# Shaping a nanobody against 4,4'-diaponeurosporenoate glycosyltransferase

The target, 4,4'-diaponeurosporenoate glycosyltransferase or possibly one domain of it: MSVIERVGVVVPARDEAALLPRCLGALDAATEWLRVKRPHVRVSVMVVLDSCVDASAVAVGRHPDVLIAPTSAGNVGAARQTGVRRLVVAAAPDWFATTDADSAVPVDWLVHQVDAAASGLHLLLGTVVPDDTEITAPQFARWQARHSDGDGHGYVYGANLGFSRRALDATGGFRPLPAHEDVDFAERVKAVGLRWAASAALPVLTSARTIGRTPDGFAGYLRDDLDGRPVRGA

The starting binder, a 118-residue nanobody: QVQLVESGGGLVRPGGSLRLSCAASGSLLSLIVVGWYRQAPGKQRELVARINHIGSTKYADSVKGRFTISRDNAKNAVYLQMNSLKPEDTAVYYCNAISFYNPSEDYWGQGTQVTVSS

Folding the sequences together gives this model.
């Protein structure tokens, strides 16, 4: 069992003033639960405000322990990279986890991340669940059926991704790709031969709204698949 | 494995109120979503209300304004407050949940009868 002492969480955000409060509230709850269950582990949360023009900074400011890094890249890969690099300097994490500003982690999320790291993993691939209050019951059932693979699934979601400092250093981190920067990072970690796992437990709740930020993002997947259209990939 | 036990059903006159409870065998914090469904004789089971782990709720149109779903993490229970009950609310009410640890599976309680009659 490896000893994990410091976890850094990166949350890229672009104009998410409406959803950041529940994202950060869920992270607060997960952090508090981790303090109870693994009291030797310290958590630092970094929100990267990427090209925000709304009240996102105000929403984050209500959480005084959350670190903030502004960027103007307009790109989620670049924002995640800014976040991990700033956390290396600010807190020197042994383990990193990413989630998204439109997402809400389970209360056990950070315990799960720490336990995966302590077991010797260098990459943990999690899953997501759509906010069931934003979709119909048949739409949610179709998502459940599509994600019935369990552990060993083939998905990569930036909203639920964990990796070691060693994985970050060996790969250089996230690239500013127009899409699939999370898949690119995960594949590069696998290519260097570090141990990894895909877990179906503790999916992160994410917004199911069809207002997509990219055509290939999770919102695009839900719109196309849930309307009965064929969808390729995540 | 999640076991769900409903309680609070009974006979009530039109316009009356009932409060249903759903107790879970494990921590309520381990559940993505908890909901209430109902099934009247000869009818399909239908959603009544759902609440997720962050407190967001959804209601069937037929119960909006009359029913309120809530969760109490300290008591490890989800409640359905049913006000202004009508004869068409007569059904068996089932608690349903989806776990963070088995997200592809639904768990169901055994149901509790609600009868609205004069």
């Amino acid at each position: 069992m490896s000893v994990i002492e410091r976890v850094g969480v990166v949350v890229p955000a672009r104009d998410e003033a409406a959803l950041l409060p529940r994202c950060l509230g869920a992270l607060d709850a997960a952090t508090e639960w981790l303090r109870v269950k693994r009291p030797h582990v310290r958590v630092s949360v970094m929100v990267v405000l990427d090209s925000c023009v709304d009240a996102s900074a105000v929403a984050v400011g209500r959480h005084p322990d959350v670190l903030i890094a502004p960027t103007s890249a307009g790109n989620v890969g670049a924002a995640r990279q800014t976040g991990v690099r700033r956390l290396v300097v600010a807190a020197a994490p042994d383990w990193f986890a990413t989630t998204d500003a439109d997402s809400a982690v389970p209360v056990d999320w950070l315990v799960h991340q720490v336990d995966a790291a302590a077991s010797g993993l260098h990459l943990l691939l999690g899953t997501v669940v759509p906010d069931d209050t934003e979709i119909t019951a048949p739409q949610f059932a179709r998502w459940q059926a599509r994600h019935s693979d369990g552990d060993g699934h083939g998905y990569v979601y930036g909203a639920n991704l964990g990796f070691s400092r060693r994985a970050l250093d060996a790969t250089g981190g996230f690239r500013p790709l127009p899409a699939h920067e999370d898949v690119d990072f995960a594949e590069r970690v696998k290519a260097v031969g570090l141990r990894w796992a895909a877990s179906a437990a503790l999916p992160v709740l994410t917004s199911a709204r069809t207002i997509g930020r990219t055509p290939d993002g999770f919102a695009g997947y839900l719109r196309d698949d849930l309307d009965g259209r064929p969808v390729r990939g995540a | 494995q999640v076991q769900l036990v409903e309680s609070g059903g009974g006979l009530v006159r039109p316009g009356g109120s009932l409060r249903l409870s759903c107790a879970a065998s494990g921590s309520l914090l381990s559940l993505i979503v908890v909901g209430w469904y109902r099934q009247a004789p000869g009818k399909q089971r239908e959603l009544v209300a759902r609440i997720n782990h962050i407190g967001s709720t959804k209601y069937a149109d037929s119960v909006k304004g009359r029913f309120t779903i809530s969760r109490d993490n300290a008591k490890n229970a989800v409640y359905l407050q049913m006000n202004s009950l009508k004869p068409e609310d007569t059904a068996v009410y089932y608690c349903n949940a989806i776990s963070f640890y088995n997200p592809s599976e639904d768990y169901w309680g055994q149901g509790t009868q609600v009868t609205v009659s004069s």

The site includes target loop residues around Ala104, Asp132 and Pro203, strand residues Val129 and Leu205, and helical residues such as Arg22, Asp108, Phe140 and Gln144. Numbering is sequential along each chain, with no antibody scheme. All structures and binding effects here are computed, not measured.

Each step makes substitutions in the binder's best design so far and is compared with that design.

## 1. His53Met and Phe100Trp

In CDR2, His53 packs against target Ala104 and Leu205 and hydrogen-bonds to Val105's backbone. In CDR3, Phe100 lies against target Pro106, Leu202 and Pro203. What do His53Met and Phe100Trp do?

The pair is predicted to impair binding and is dropped. No reliable pose emerges, so neither substitution can be singled out.

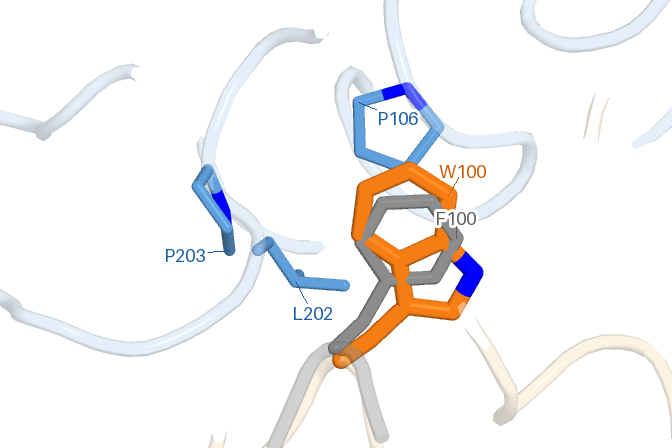
Phe100Trp beside target Pro106, Leu202 and Pro203, with the old side chain gray, the new one orange and target residues blue. In every panel, a dashed line is a polar contact in that particular model; the text follows the consensus of the predictions, so the two can differ.

## 2. Leu29Phe and Pro103Met

CDR1's Leu29 rests on target Val107. CDR3's Pro103 touches target Pro203, and its backbone hydrogen-bonds to Gln144. How do Leu29Phe and Pro103Met fare?

Predicted binding is greatly reduced, and the placement becomes uncertain. Losing proline may loosen the loop, or phenylalanine may fit poorly.

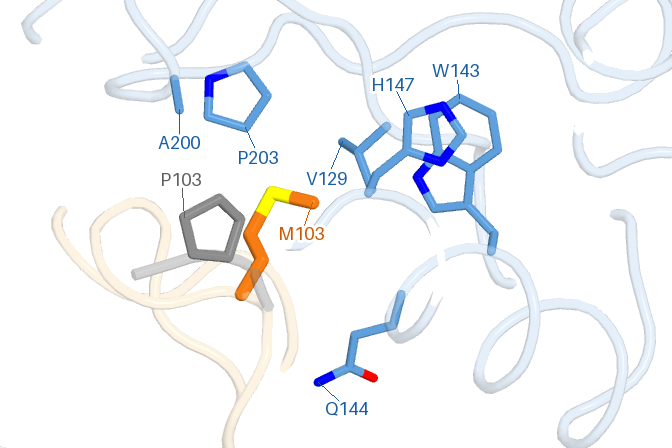
Pro103Met among target residues including Trp143, Gln144 and Pro203.

## 3. Arg50Gly and Thr57His

In CDR2, Arg50 forms a salt bridge with target Asp132, while Thr57 grazes target Thr133. What follows from Arg50Gly with Thr57His?

The variant ranks far worse, with no dependable pose. Glycine cannot pair with the aspartate, a plausible cause, though histidine may contribute.

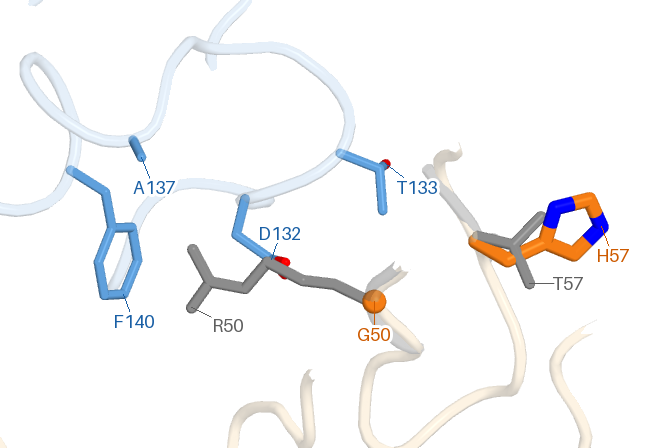
Arg50Gly and Thr57His laid onto the earlier pose, near target Asp132 and Thr133.

## 4. Phe100Asn and Tyr101Asp

Beside Phe100, with its proline and leucine contacts, Tyr101 hydrogen-bonds to target Asp108 and leans on Leu202. What happens when Phe100Asn and Tyr101Asp replace both rings?

Predicted binding is about unchanged, and the starting design stays. The pose shifts: Asn100 hydrogen-bonds to target Thr127 and Ala200's backbone, while Asp101 approaches the like-charged target Asp151. New CDR1 contacts along target Ala200 to Leu202 may offset those lost by CDR2.

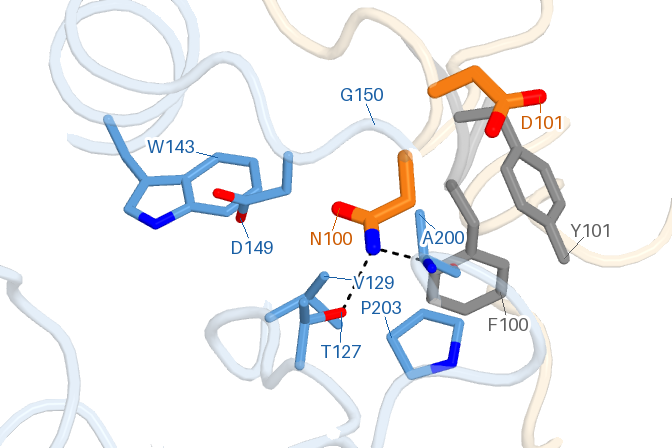
Phe100Asn and Tyr101Asp near target Thr127, Ala200 and Pro203, with the old binder laid onto the new pose.

## 5. Ile54Val and Ser104Gly

CDR2's Ile54 packs against target Arg22 and Ala104, and CDR3's Ser104 against target Ser148. What comes of trimming both, with Ile54Val and Ser104Gly?

Predicted binding is improved, making this the best design so far. Val54 keeps the Arg22 contact, and Gly104 only brushes target Gln144 and Ser148. The contacts do not explain the gain, though glycine might let the loop turn more easily.

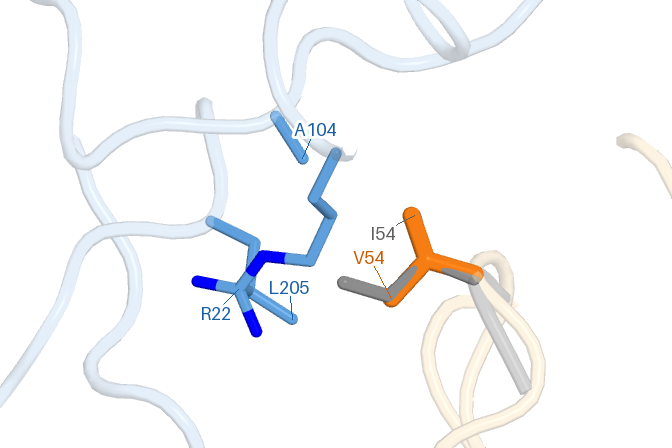
Ile54Val beside target Arg22, Ala104 and Leu205.

## 6. Lys58Asp and Ile98Met

CDR2's Lys58 lies along target Thr133 and hydrogen-bonds to Ile135's backbone. CDR3's Ile98 meets target Phe140. What is the effect of Lys58Asp with Ile98Met?

The predicted effect is strongly negative, and no convincing pose remains. Aspartate may be repelled by target Asp132, and flexible methionine may fit Phe140 less snugly.

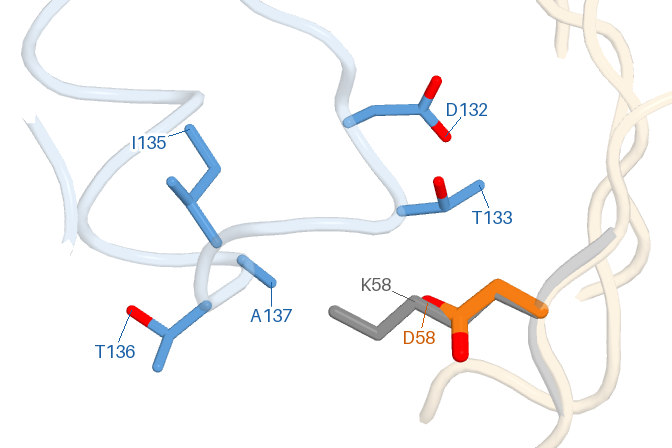
Lys58Asp laid onto the earlier pose, near target Asp132, Thr133 and Ile135.

## 7. Lys58Arg and Phe100Ser

Lys58 reaches target Thr133 and Ile135, while Phe100 adds a backbone hydrogen bond with target Leu202 to its packing. Where do Lys58Arg and Phe100Ser leave the design?

It ranks worse. Arg58 hydrogen-bonds to the backbone of target Asp132 and Ile135. Ser100 holds on to target Leu202 but loses Pro106 and Pro203, probably a cost when the binder stays in this pose.

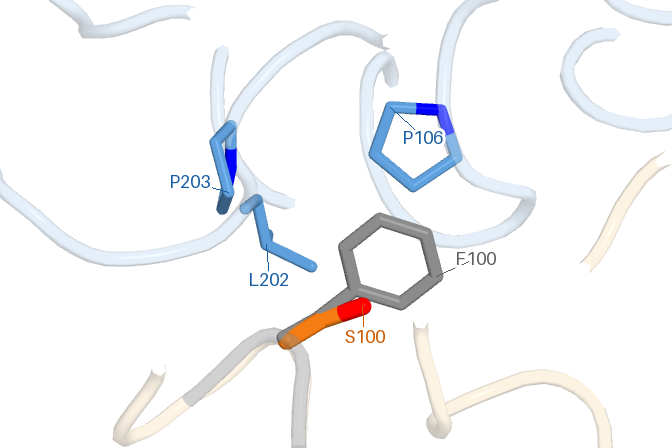
Phe100Ser beside target Pro106, Leu202 and Pro203.

## 8. Ser56Met and Tyr101Asn

CDR2's Ser56 skims target Arg22 and Thr133, and Tyr101 bridges target Asp108 and Leu202. How does the design respond to Ser56Met and Tyr101Asn?

Predicted binding is sharply reduced, with no trustworthy placement. Methionine could crowd its neighbors, and asparagine may be too short to stand in for tyrosine.

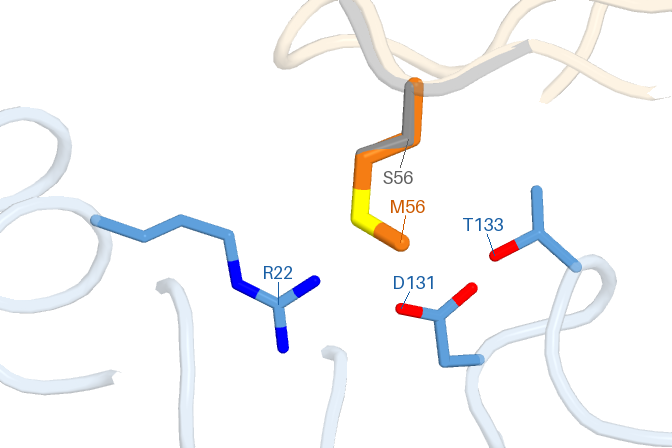
Ser56Met laid onto the earlier pose, near target Arg22, Asp131 and Thr133.

## 9. Tyr101Asn and Gly104His

Tyr101 hydrogen-bonds to target Asp108, and Gly104 sits lightly against target Gln144 and Ser148. What if Tyr101Asn comes with Gly104His?

This pair is predicted to impair binding severely. His104 packs against target Ser148, but Asn101 loses Asp108 and only grazes Ala201 and Leu202. With step 8, this casts suspicion on Tyr101Asn, though it is never tested alone.

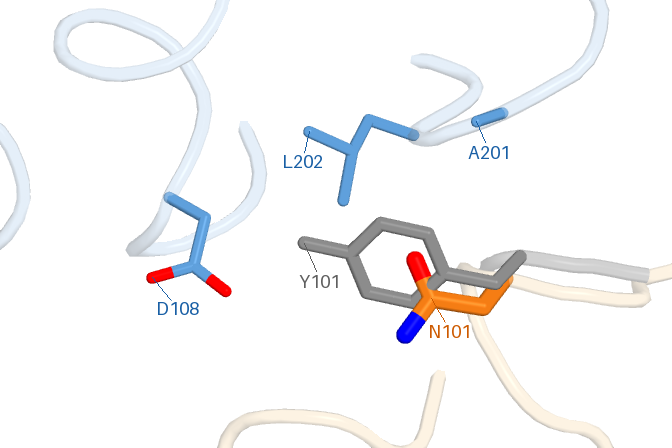
Tyr101Asn beside target Asp108, Ala201 and Leu202.

## 10. Leu29Lys and Asp106Asn

Leu29 covers target Val107, and CDR3's Asp106 hydrogen-bonds to target Gln144. Both Leu29Lys and Asp106Asn alter charge, so how does the design rank?

It ranks about the same and is not kept. Lys29 has only slight contact with Val107, Asn106 preserves the hydrogen bond, and binder Val33 now meets target Asp132. That hydrogen bond apparently needs no negative charge.

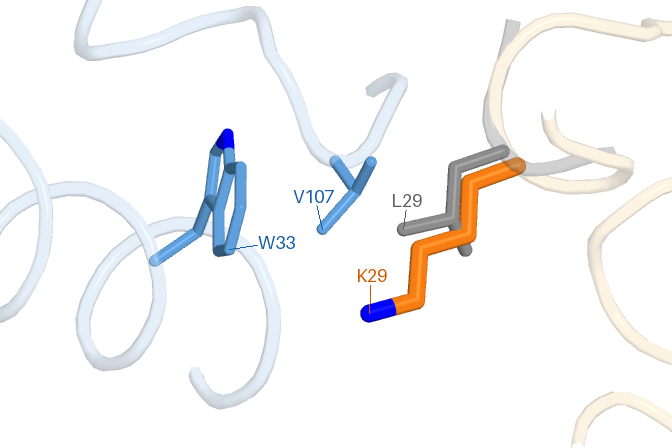
Leu29Lys near target Trp33 and Val107.

## 11. Phe100Met and Pro103Glu

Phe100 and Pro103 both press on target Pro203, with backbone hydrogen bonds to Leu202 and Gln144, respectively. What do Phe100Met and Pro103Glu bring?

The predicted effect is heavily negative, leaving the pose unresolved. Two flexible side chains replace rings, and glutamate may be unwelcome near target Asp149 and Asp151.

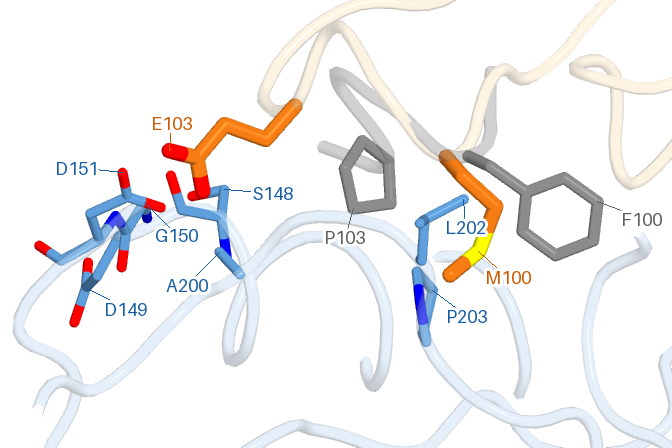
Phe100Met and Pro103Glu laid onto the earlier pose, near target Asp149, Asp151, Leu202 and Pro203.

## 12. His53Phe and Glu105Lys

His53 now hydrogen-bonds to the backbone of target Ala104 and Val105 and packs against Ala104 and Leu205. CDR3's Glu105 hardly reaches target Gln144. What results from His53Phe with Glu105Lys?

The pair is predicted to improve binding and becomes the best design so far. Phe53 gives up the hydrogen bonds but spreads across target Ala104, Val105, Pro106 and Leu205, and binder Asn52 trades Leu205 for a hydrogen bond to Asp131. Lys105 stays peripheral. Broader nonpolar packing is a likely reason, although the charge reversal could also help.

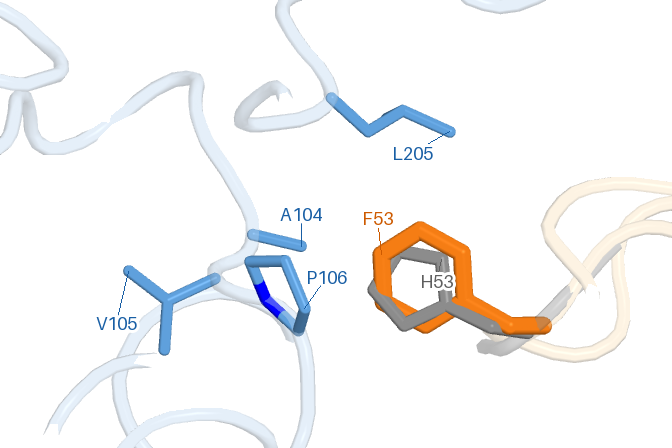
His53Phe beside target Ala104, Val105, Pro106 and Leu205.

## 13. Asn52Thr and Phe100Leu

CDR2's Asn52 hydrogen-bonds to target Asp131 and Asp132, while Phe100 still spans target Pro106, Leu202 and Pro203. How do Asn52Thr and Phe100Leu compare?

They rank far worse, and the pose moves. Thr52 retains the bond to target Asp131, and Leu100 exchanges target Leu202 for Phe140. Despite new backbone hydrogen bonds, Arg50 loses its salt bridge, and CDR1 leaves target Val107 and Val129. These losses probably outweigh the gains.

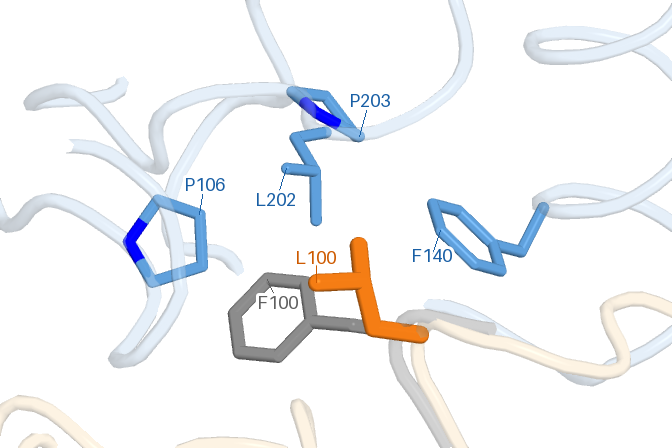
Phe100Leu near target Pro106, Phe140, Leu202 and Pro203, with the old binder laid onto the new pose.

## 14. Phe53His and Val54Ile

Phe53 covers target Ala104 to Pro106 and Leu205, and Val54 touches target Arg22. What happens when Phe53His and Val54Ile restore the starting residues?

Predicted binding is reduced. His53 hydrogen-bonds to target Val105's backbone but packs only against Leu205, Ile54 regains target Ala104, and Asn52 loses its bond to Asp131. Since Gly104 and Lys105 remain, the Phe53 and Val54 pair appears to carry a benefit of its own.

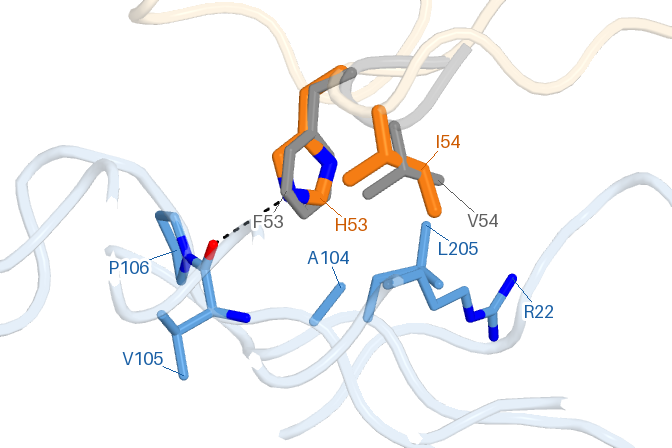
Phe53His and Val54Ile among target Arg22, Ala104, Val105, Pro106 and Leu205.

## 15. Ile32Ala and Arg50Gln

CDR1's Ile32 sits against target Val129, and Arg50 pairs with target Asp132. What is the outcome of Ile32Ala with Arg50Gln?

Predicted binding is much reduced, and no credible pose is found. Alanine offers less nonpolar surface, and glutamine cannot form a salt bridge. As in step 3, losing arginine is a plausible but unisolated cause.

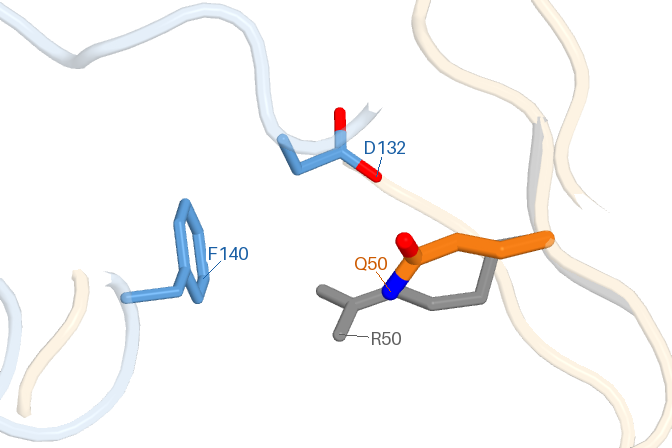
Arg50Gln laid onto the earlier pose, near target Asp132 and Phe140.

## 16. Thr57Ser and Pro103His

Thr57 just reaches target Thr133. Pro103 nestles against target Trp143 and Pro203, its backbone hydrogen-bonded to Gln144. What do Thr57Ser and Pro103His change?

The variant ranks far worse. Ser57 keeps the faint contact, but His103 trades proline's partners for target Gly150 and Ala200, and Asn52 loses its bond to target Asp131. Proline's compact ring probably suits this spot, since every variant replacing it ranks far worse.

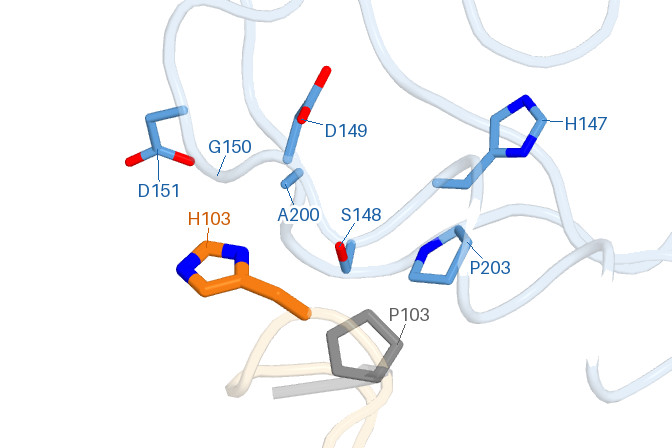
Pro103His among target residues including His147, Gly150, Ala200 and Pro203.

## What the target wants

The best design overall, from step 12, carries His53Phe, Ile54Val, Ser104Gly and Glu105Lys. It ranks far better than the start, with a moderately confident predicted interface.

Its sequence: QVQLVESGGGLVRPGGSLRLSCAASGSLLSLIVVGWYRQAPGKQRELVARINFVGSTKYADSVKGRFTISRDNAKNAVYLQMNSLKPEDTAVYYCNAISFYNPGKDYWGQGTQVTVSS

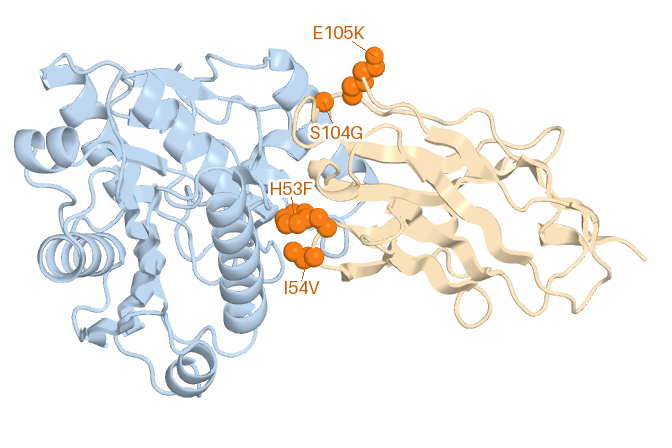
The whole final complex, with the target pale blue, the binder pale orange and side chains that differ from the start as orange spheres.

Because substitutions come in pairs, advice on single positions is inference. The predictions favor nonpolar rings against the target's nonpolar patches: Phe53, alongside Val54, over Ala104 to Pro106 and Leu205; Phe100 against Pro106, Leu202 and Pro203; and Pro103 against Trp143 and Pro203. Ile32 and Ile98 add branched side chains against target Val129 and Phe140.

Around that packing, the predictions favor Arg50 and Asn52 facing target Asp131 and Asp132, Lys58 reaching Ile135's backbone, and Tyr101 reaching Asp108. Binder positions 29 and 106 seem more tolerant.

They disfavor removing the positive charge at binder position 50, placing an acid at 58, or replacing Pro103. Replacing Phe100 or Tyr101 also looks risky: the only such variant to hold its rank changes both and adopts a different pose.